Designing a minibinder for a Streptomyces AraC family transcriptional regulator

The target was an AraC family transcriptional regulator from Streptomyces, possibly just one domain of it.

Target sequence: RAGRQVGLSDRQFAAVRELIDARLSEPLSLEDLASAAGLGVSQFARRFKARVGCPPHRYLVRVRVEQAARLLRAGSMPIAQVAAACGFSHQEHLSRVVRAHFGTTPAALRREG

Starting binder: MRSFFAKIRDDDDAELLFAYAAGVGAPSDGRRARRILARYSPEDRRLFERNFDEFIREYLAAA

Co-folded model of the target and the binder:
């Protein structure tokens, strides 16, 4: 599995990660991520999975929900604003992902903080 | 297991539908997701759209 497919280089992955970090609150297409690596979409998806161990959208959601958890535990930002700040289309999408990823609710994460 | 997730055979399709259900991605990703859904019956599309929570949970558990 690992190593049989050529993965992203360190430079390519760094470029993708920098884009995600810089535009976390904004729409990011698969094309945007692929362009950061200098690749077409199909080759990017294969090489990303080879390097990271999961597909690009799964990785993006993980980065976003983990940042959302940090904001919720910090305790001051309204949940709708947390969703917007982390690139979720609506508060209900954030709530779904938090439940699926953490097994709890945004309100519960806030109380933990 | 009678979920819509179980009917998806293409990993790339599952990823795009996951992004759609999670409310992330760009409008172009959403257009691609809707093109994928057009291949399924109205009943299957409705099953997916009513059960985003279940699809997301199953996708994350499968990885």
């Amino acid at each position: 599995r690992a190593g049989r497919q050529v993965g992203l280089s360190d430079r390519q992955f760094a470029a993708v990660r920098e884009l995600i970090d810089a535009r976390l609150s904004e729409p990011l297409s698969l094309e945007d991520l692929a362009s950061a690596a200098g690749l077409g979409v199909s080759q990017f998806a294969r090489r990303f999975k080879a390097r990271v161990g999961c597909p690009p959208h799964r990785y993006l959601v993980r980065v976003r929900v983990e940042q959302a958890a940090r904001l919720l535990r910090a305790g001051s930002m309204p949940i709708a604003q947390v969703a917007a700040a982390c690139g979720f289309s609506h508060q209900e999408h954030l709530s779904r992902v938090v439940r699926a990823h953490f097994g709890t609710t945004p309100a519960a994460l806030r109380r933990e903080g | 297991m009678r979920s819509f997730f179980a009917k998806i055979r293409d990993d790339d399709d599952a990823e795009l539908l996951f992004a759609y259900a999670a409310g992330v991605g760009a409008p172009s990703d959403g257009r691609r997701a809707r093109r994928i859904l057009a291949r399924y019956s109205p009943e299957d599309r409705r099953l997916f759209e009513r059960n985003f929570d279940e699809f997301i949970r199953e996708y994350l558990a499968a990885a």

All structures here, and all verdicts on whether binding rose, fell or held steady, were computed rather than measured.

Step 1. In the model, F18W rendered the binder far less sticky toward the target. Phe18, on the binder's first helix, had rested against the target's Arg58 and Val61. With tryptophan there, the complex could not be modelled reliably, so there were no new contacts to inspect. The larger indole ring may have been a poor fit for the space that held the phenyl ring. The starting sequence remained the working design.

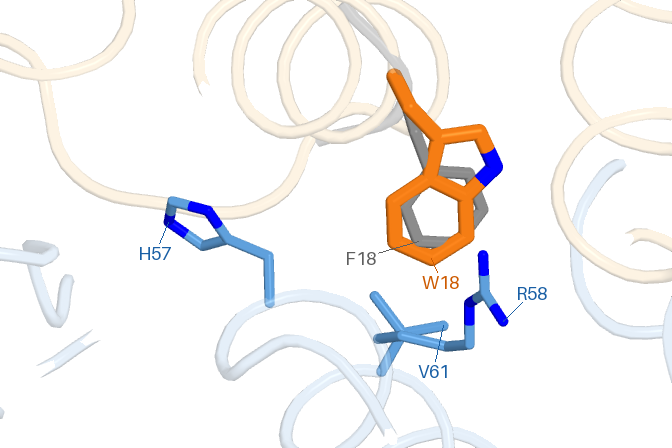
F18W beside the target's His57, Arg58 and Val61, with the old side chain in gray, the new one in orange and target residues in blue. Here and below, any dashes link polar atoms that lie close in one sampled model; the text goes by what most predictions agree on, which may be fewer bonds.

Step 2. A19S was predicted to have essentially no effect on binding. Ala19, the next residue along the binder's first helix, touched the target's His57, and serine did the same. The added hydroxyl found no hydrogen bond across the interface, which suggested that either small side chain could fill this spot. The working design kept alanine.

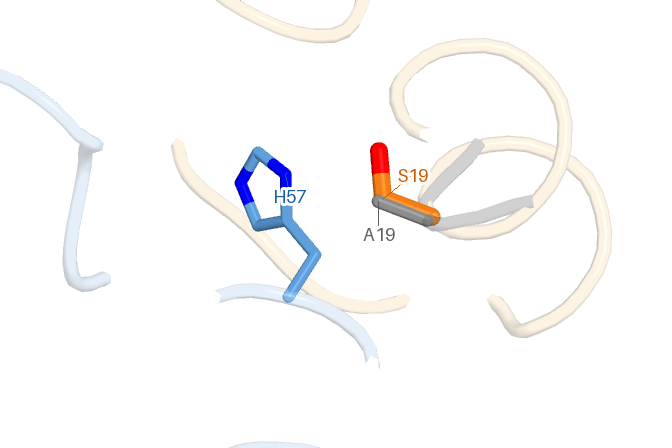
A19S and the target's His57.

Step 3. On this prediction, E15W would make binding weaker. Glu15, also on the binder's first helix, had lain against the target's Pro55 and His57 and hydrogen-bonded to both the side chain and the backbone of His57. Tryptophan still touched that histidine and bonded to it, but lost Pro55 and the bond to the backbone. Elsewhere, the binder's Phe18 came away from the target's Arg58, and gains such as a salt bridge from the binder's Asp11 to the target's Lys49 did not compensate. A bulky, mostly nonpolar ring seemed ill suited to a site offering backbone hydrogen bonds, and it was not kept.

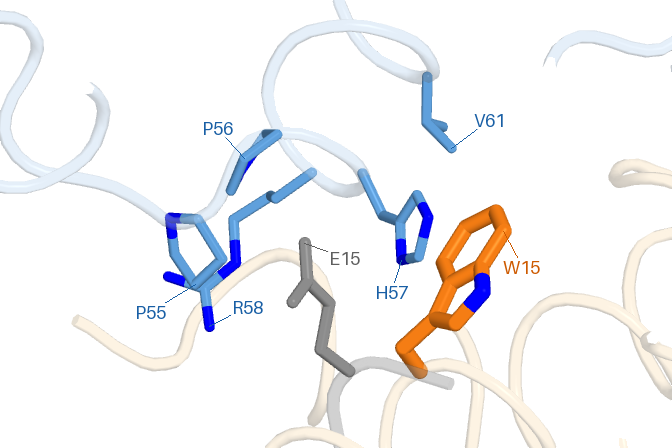
E15W with the target's Pro55, Pro56, His57, Arg58 and Val61.

Step 4. With the L16D variant, binding was expected to stay level with the working design. Leu16, on the binder's first helix, only grazed the target's His57, as did the aspartate that replaced it. Trading a greasy side chain for a charged one is a big chemical change, so the flat result suggested that this position contributed little to the interface. Leucine stayed.

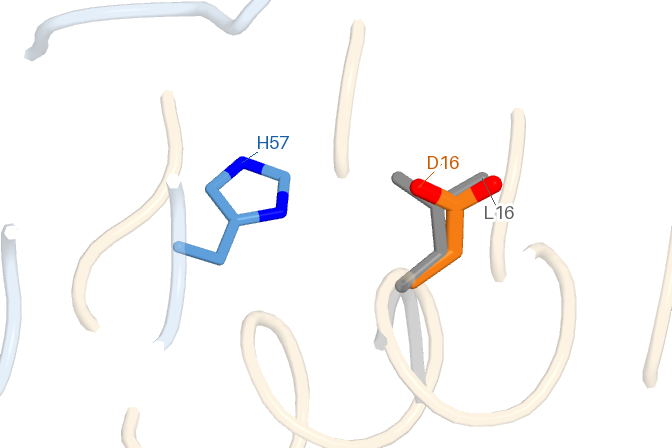
L16D and the target's His57.

Step 5. As modelled, R32Y left the binder no more or less sticky toward the target. Arg32, on the binder's second helix, had no consistent partner on the target, and tyrosine merely brushed the target's Glu31. The binder's Asp11 paired with the target's Lys49, and the backbone of its Val24 bonded to the target's Arg64, but these distant changes brought no net benefit. The substitution was not carried forward.

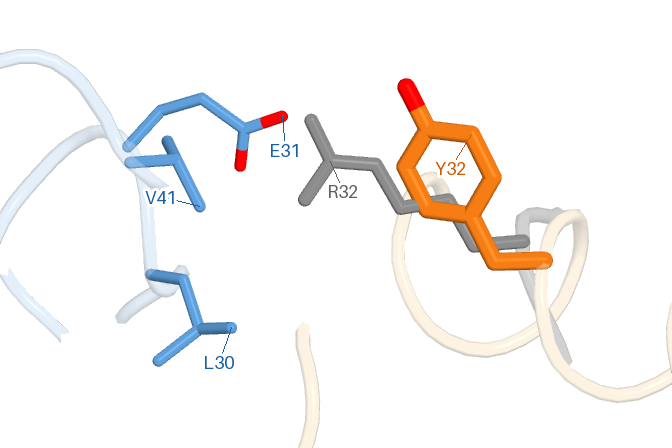
R32Y with the target's Leu30, Glu31 and Val41.

Step 6. A22L was predicted to weaken binding. Ala22, near the end of the binder's first helix, sat just within reach of the target's Val61, Phe88, His93 and Val97. That mostly nonpolar neighborhood might look like a pocket waiting to be filled, yet the leucine variant gave no dependable bound structure. The light contacts may instead have meant that the proteins approached so closely here that little more than a methyl group would fit. Alanine was retained.

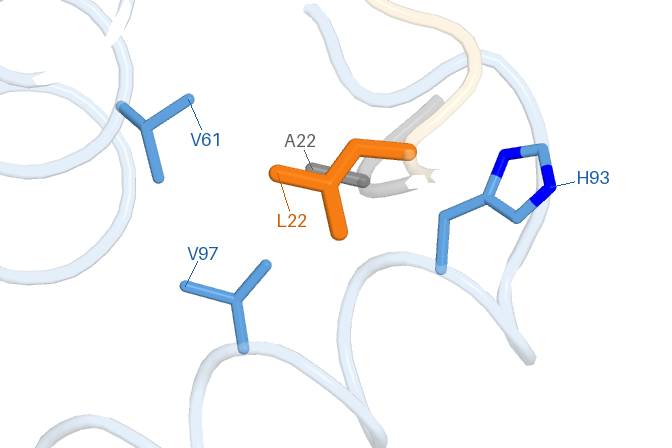
A22L among the target's Val61, His93 and Val97.

Step 7. By the computed result, E15V would make binding weaker. The binder's Glu15 had touched the target's Pro55 and hydrogen-bonded to His57, whereas with valine the binder's position on the target became uncertain. Valine's side chain cannot form hydrogen bonds, so a plausible reading was that it put a purely nonpolar group against a polar part of the target. The working design was unchanged.

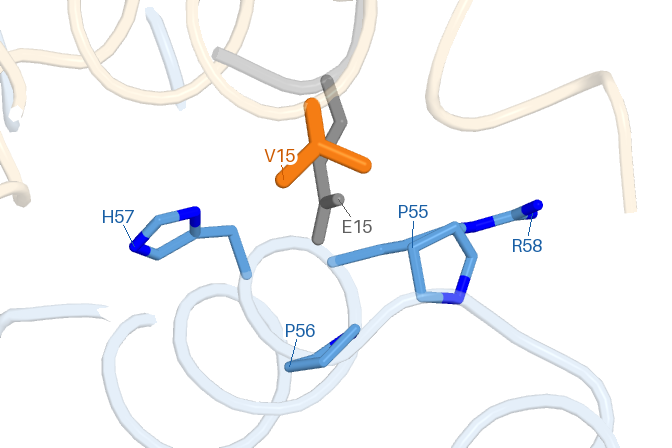
E15V with the target's Pro55, Pro56, His57 and Arg58.

Step 8. Once E15T was considered, binding was expected to stay about level with the working design. Threonine on the binder kept the contact with the target's Pro55 but none of glutamate's interactions with His57, so those hydrogen bonds were evidently dispensable in the model. Threonine has nearly the shape of valine, with a hydroxyl replacing one methyl. That pointed to polarity as the reason it was tolerated, although its contacts alone did not explain the result. Glutamate stayed in place.

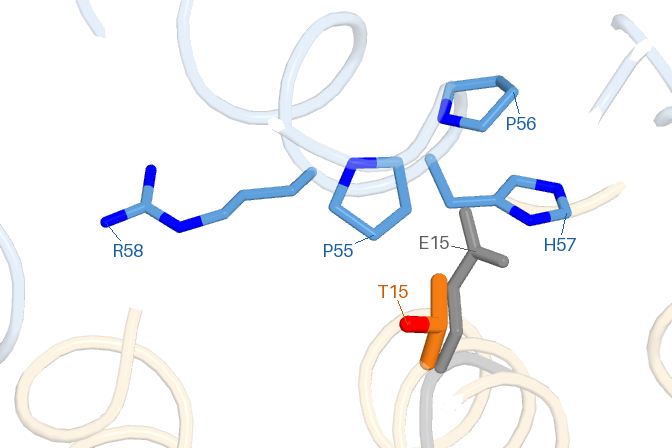
E15T with the target's Pro55, Pro56, His57 and Arg58.

Step 9. In the prediction, V24T made the binder stickier toward the target. Val24, in the loop after the binder's first helix, had nestled against the target's Val61 and Phe88. Threonine preserved those contacts, added one with the target's Arg64, and bonded to that arginine through its backbone. Nearby, the backbone of the binder's Ala21 bonded to the target's His93, and the binder's Ala26 reached the target's Pro27 and Leu28. Threonine probably suited a boundary between nonpolar and charged surface by keeping valine's shape while adding polarity, though no bond from its hydroxyl was seen. V24T became part of the working design.

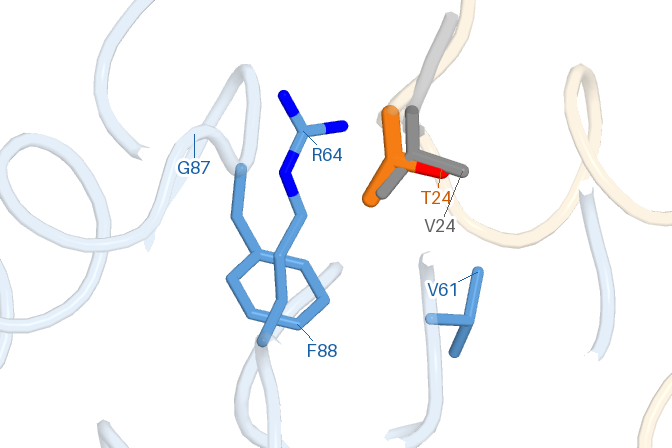
V24T with the target's Val61, Arg64, Gly87 and Phe88.

Step 10. L60E was predicted to weaken binding sharply. Leu60, on the binder's fourth helix, had leaned against the target's Arg58 and Ala100. Glutamate lost this packing and made only a backbone hydrogen bond to Arg58, with no salt bridge despite the opposite charges. The binder's Ala21 and Ala26 also let go of the target's His93 and Leu28, respectively. The site appeared to need leucine's nonpolar surface, a reminder that much of an arginine side chain is hydrocarbon. The substitution was dropped.

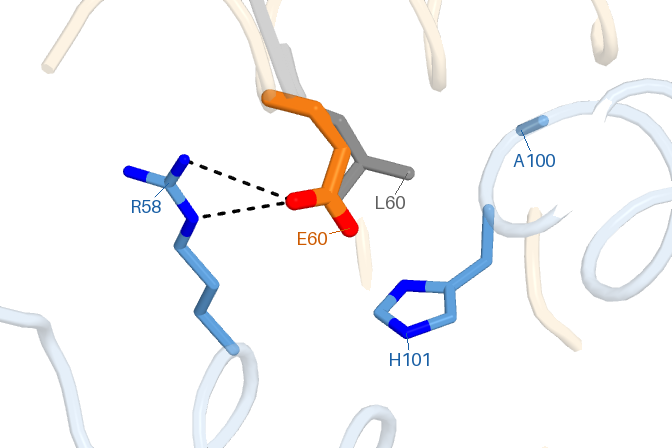
L60E with the target's Arg58, Ala100 and His101.

Step 11. According to the model, L60K would make binding much weaker. Where the binder's Leu60 had fitted against the target's Arg58 and Ala100, lysine produced no trustworthy arrangement of the two proteins. Repulsion from Arg58 could have contributed, but since both charges had now fared badly here, the simpler inference was that the position called for a hydrophobic side chain. The working design kept leucine.

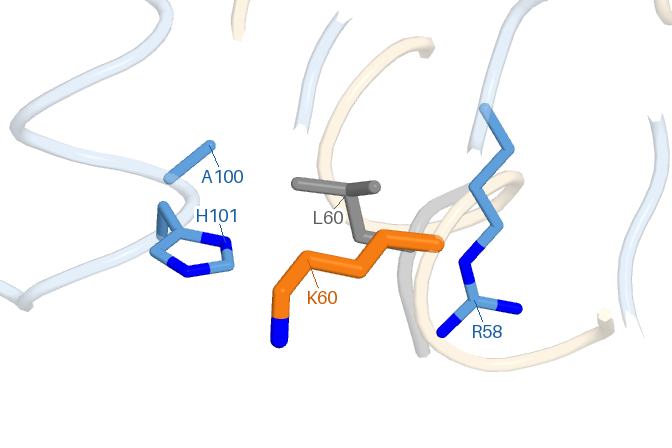
L60K with the target's Arg58, Ala100 and His101.

Step 12. With A26Y, binding was expected to fall far below that of the working design. Ala26, in the binder loop that also held Thr24, lay against a target loop made of Pro27, Leu28 and Ser29. The tyrosine variant could not be placed on the target with any certainty. Two loops meeting this closely probably left no room for an aromatic ring, and alanine remained.

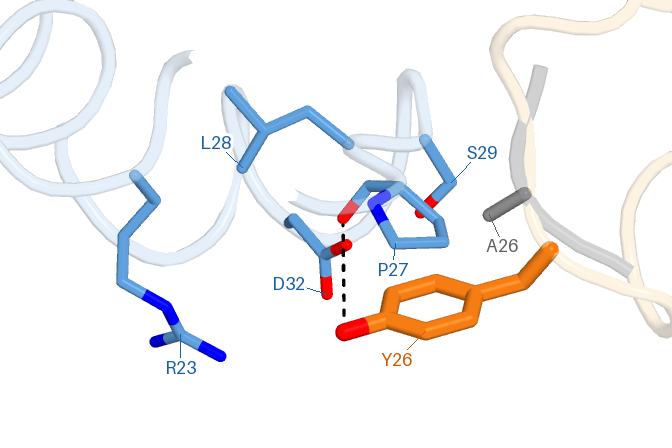
A26Y with the target's Arg23, Pro27, Leu28, Ser29 and Asp32.

Step 13. In the calculation, I56V left the binder about as sticky toward the target as before. Ile56, on the binder's fourth helix, had touched the target's Ala100, while the shorter valine touched Arg96 instead. The backbone of the binder's Ala21 switched from the target's His93 to Arg96, its Leu60 picked up the target's His101, and its Ala26 lost the target's Leu28. These shifts seemed to cancel out, leaving either branched nonpolar residue acceptable. Isoleucine was kept.

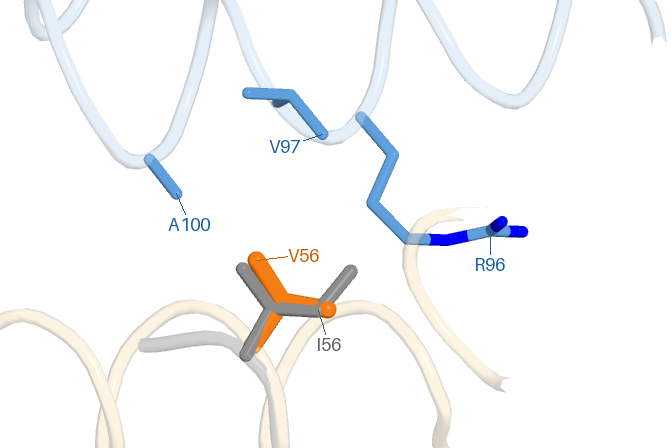
I56V with the target's Arg96, Val97 and Ala100.

Step 14. E15I was predicted to weaken binding greatly. In the working design, the binder's Glu15 touched the target's Pro55 and His57 and bonded to the backbone of His57. With isoleucine, the model settled on no convincing complex. Following tryptophan and valine, this strengthened the inference that the site disfavored hydrophobic side chains. The substitution was set aside.

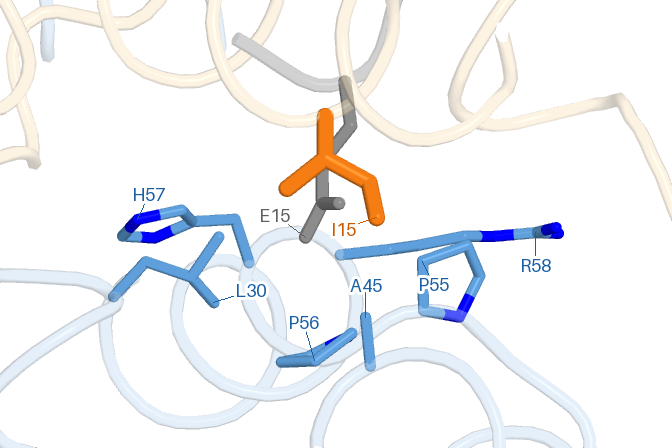
E15I with the target's Leu30, Ala45, Pro55, Pro56, His57 and Arg58.

Step 15. On this prediction, E15D would make binding much stronger. Aspartate on the binder preserved glutamate's contacts with the target's Pro55 and His57, and extended the hydrogen bonding from the backbone of His57 to that of Arg58. Those residues lie at the start of a target helix, where exposed backbone NH groups welcome a negative charge, and the shorter side chain probably held its carboxylate in a better position to cap them. The binder also gained a salt bridge from its Asp12 to the target's Lys49, a hydrogen bond from its Ser28 to the target's Glu31, and a backbone bond from its Tyr59 to the target's Arg58. Some contacts slipped, including the packing of the binder's Leu60 against Arg58. E15D joined V24T in the working design.

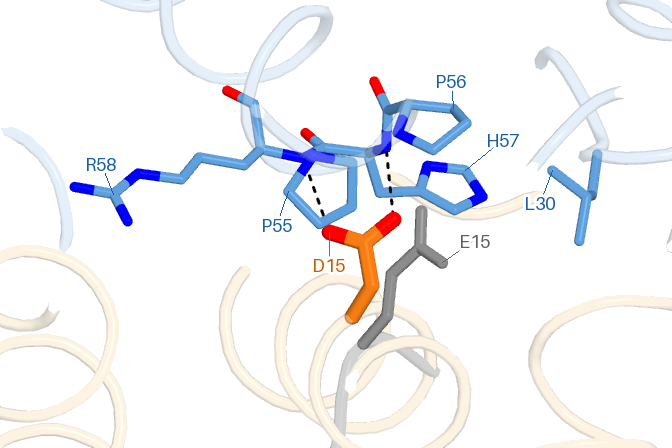
E15D with the target's Leu30, Pro55, Pro56, His57 and Arg58.

Step 16. Once D53E was introduced, binding was expected to increase relative to the working design. Asp53, on the binder's fourth helix, had touched the target's Arg96 and formed salt bridges with Arg96 and Arg99. Glutamate kept only the bridge to Arg99 but lay against both arginines, while the binder's Arg57 lost contact with the target's Ala100. The extra methylene may have improved the packing or the geometry of the remaining ion pair, though the contacts did not clearly account for the gain. D53E was carried forward.

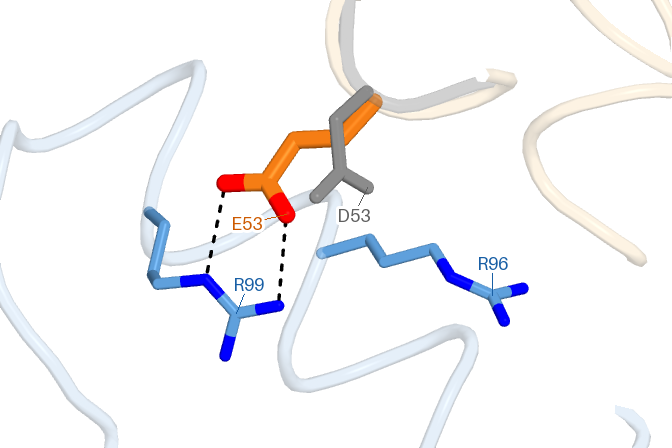
D53E with the target's Arg96 and Arg99.

Step 17. In the model, F18L rendered the binder less sticky toward the target. The binder's Phe18 by now touched the target's His57 as well as Arg58 and Val61, and leucine gave up the histidine. The binder's Thr24 also lost the target's Val61, and its Leu60 lost the target's Ala100, which new contacts around the target's Arg96 and Ala100 did not offset. Taken with the tryptophan result, this suggested a site matched to the size and flat shape of a phenyl ring. Phenylalanine stayed.

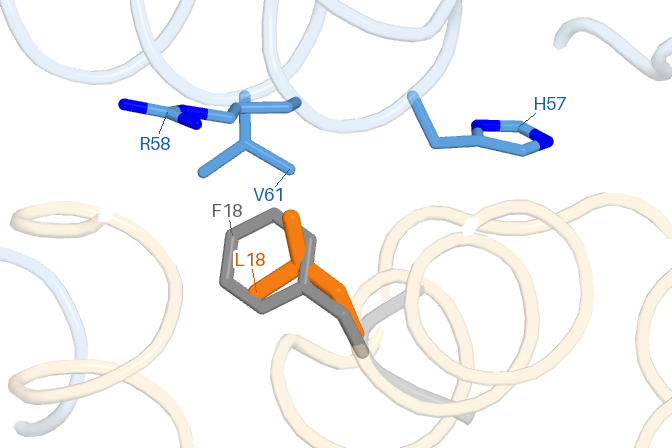
F18L with the target's His57, Arg58 and Val61.

The best design overall was E15D+V24T+D53E. It was predicted to bind far better than the starting sequence, and its interface was modelled with confidence.

Final binder: MRSFFAKIRDDDDADLLFAYAAGTGAPSDGRRARRILARYSPEDRRLFERNFEEFIREYLAAA

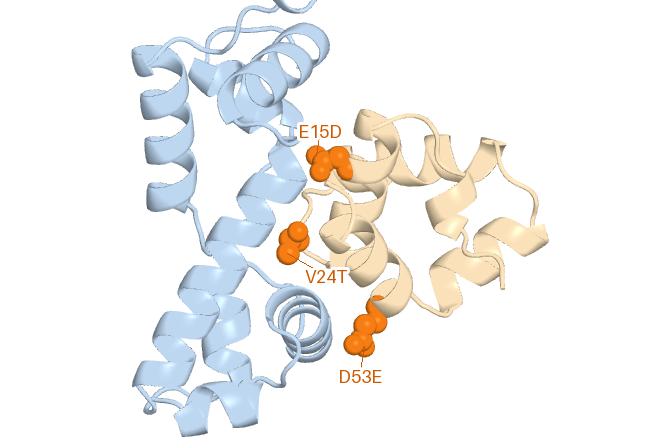
The whole final complex, with the target in pale blue, the binder in pale orange and the side chains changed by E15D+V24T+D53E as orange spheres.

The predictions favored a binder anchored on the target's stretch from Pro55 to Val61. At binder position 15 they preferred aspartate, bonded to the backbone of the target's His57 and Arg58, with glutamate and threonine as lesser options. At position 18 they preferred phenylalanine to both a larger ring and a smaller aliphatic side chain.

In the binder's loop, the models favored threonine at position 24, against the target's Val61, Arg64 and Phe88, next to an untested Gly23 that bonded backbone to backbone with the target's Ser89. On the fourth helix, they favored glutamate at 53 for the target's Arg96 and Arg99, isoleucine or valine at 56, and leucine at 60 for the target's Ala100 and His101. Binder positions 16, 19 and 32 were indifferent to the substitutions tried. What the predictions advised against was a hydrophobic residue at 15, a charge at 60, and added bulk in place of the close-fitting alanines at 22 and 26.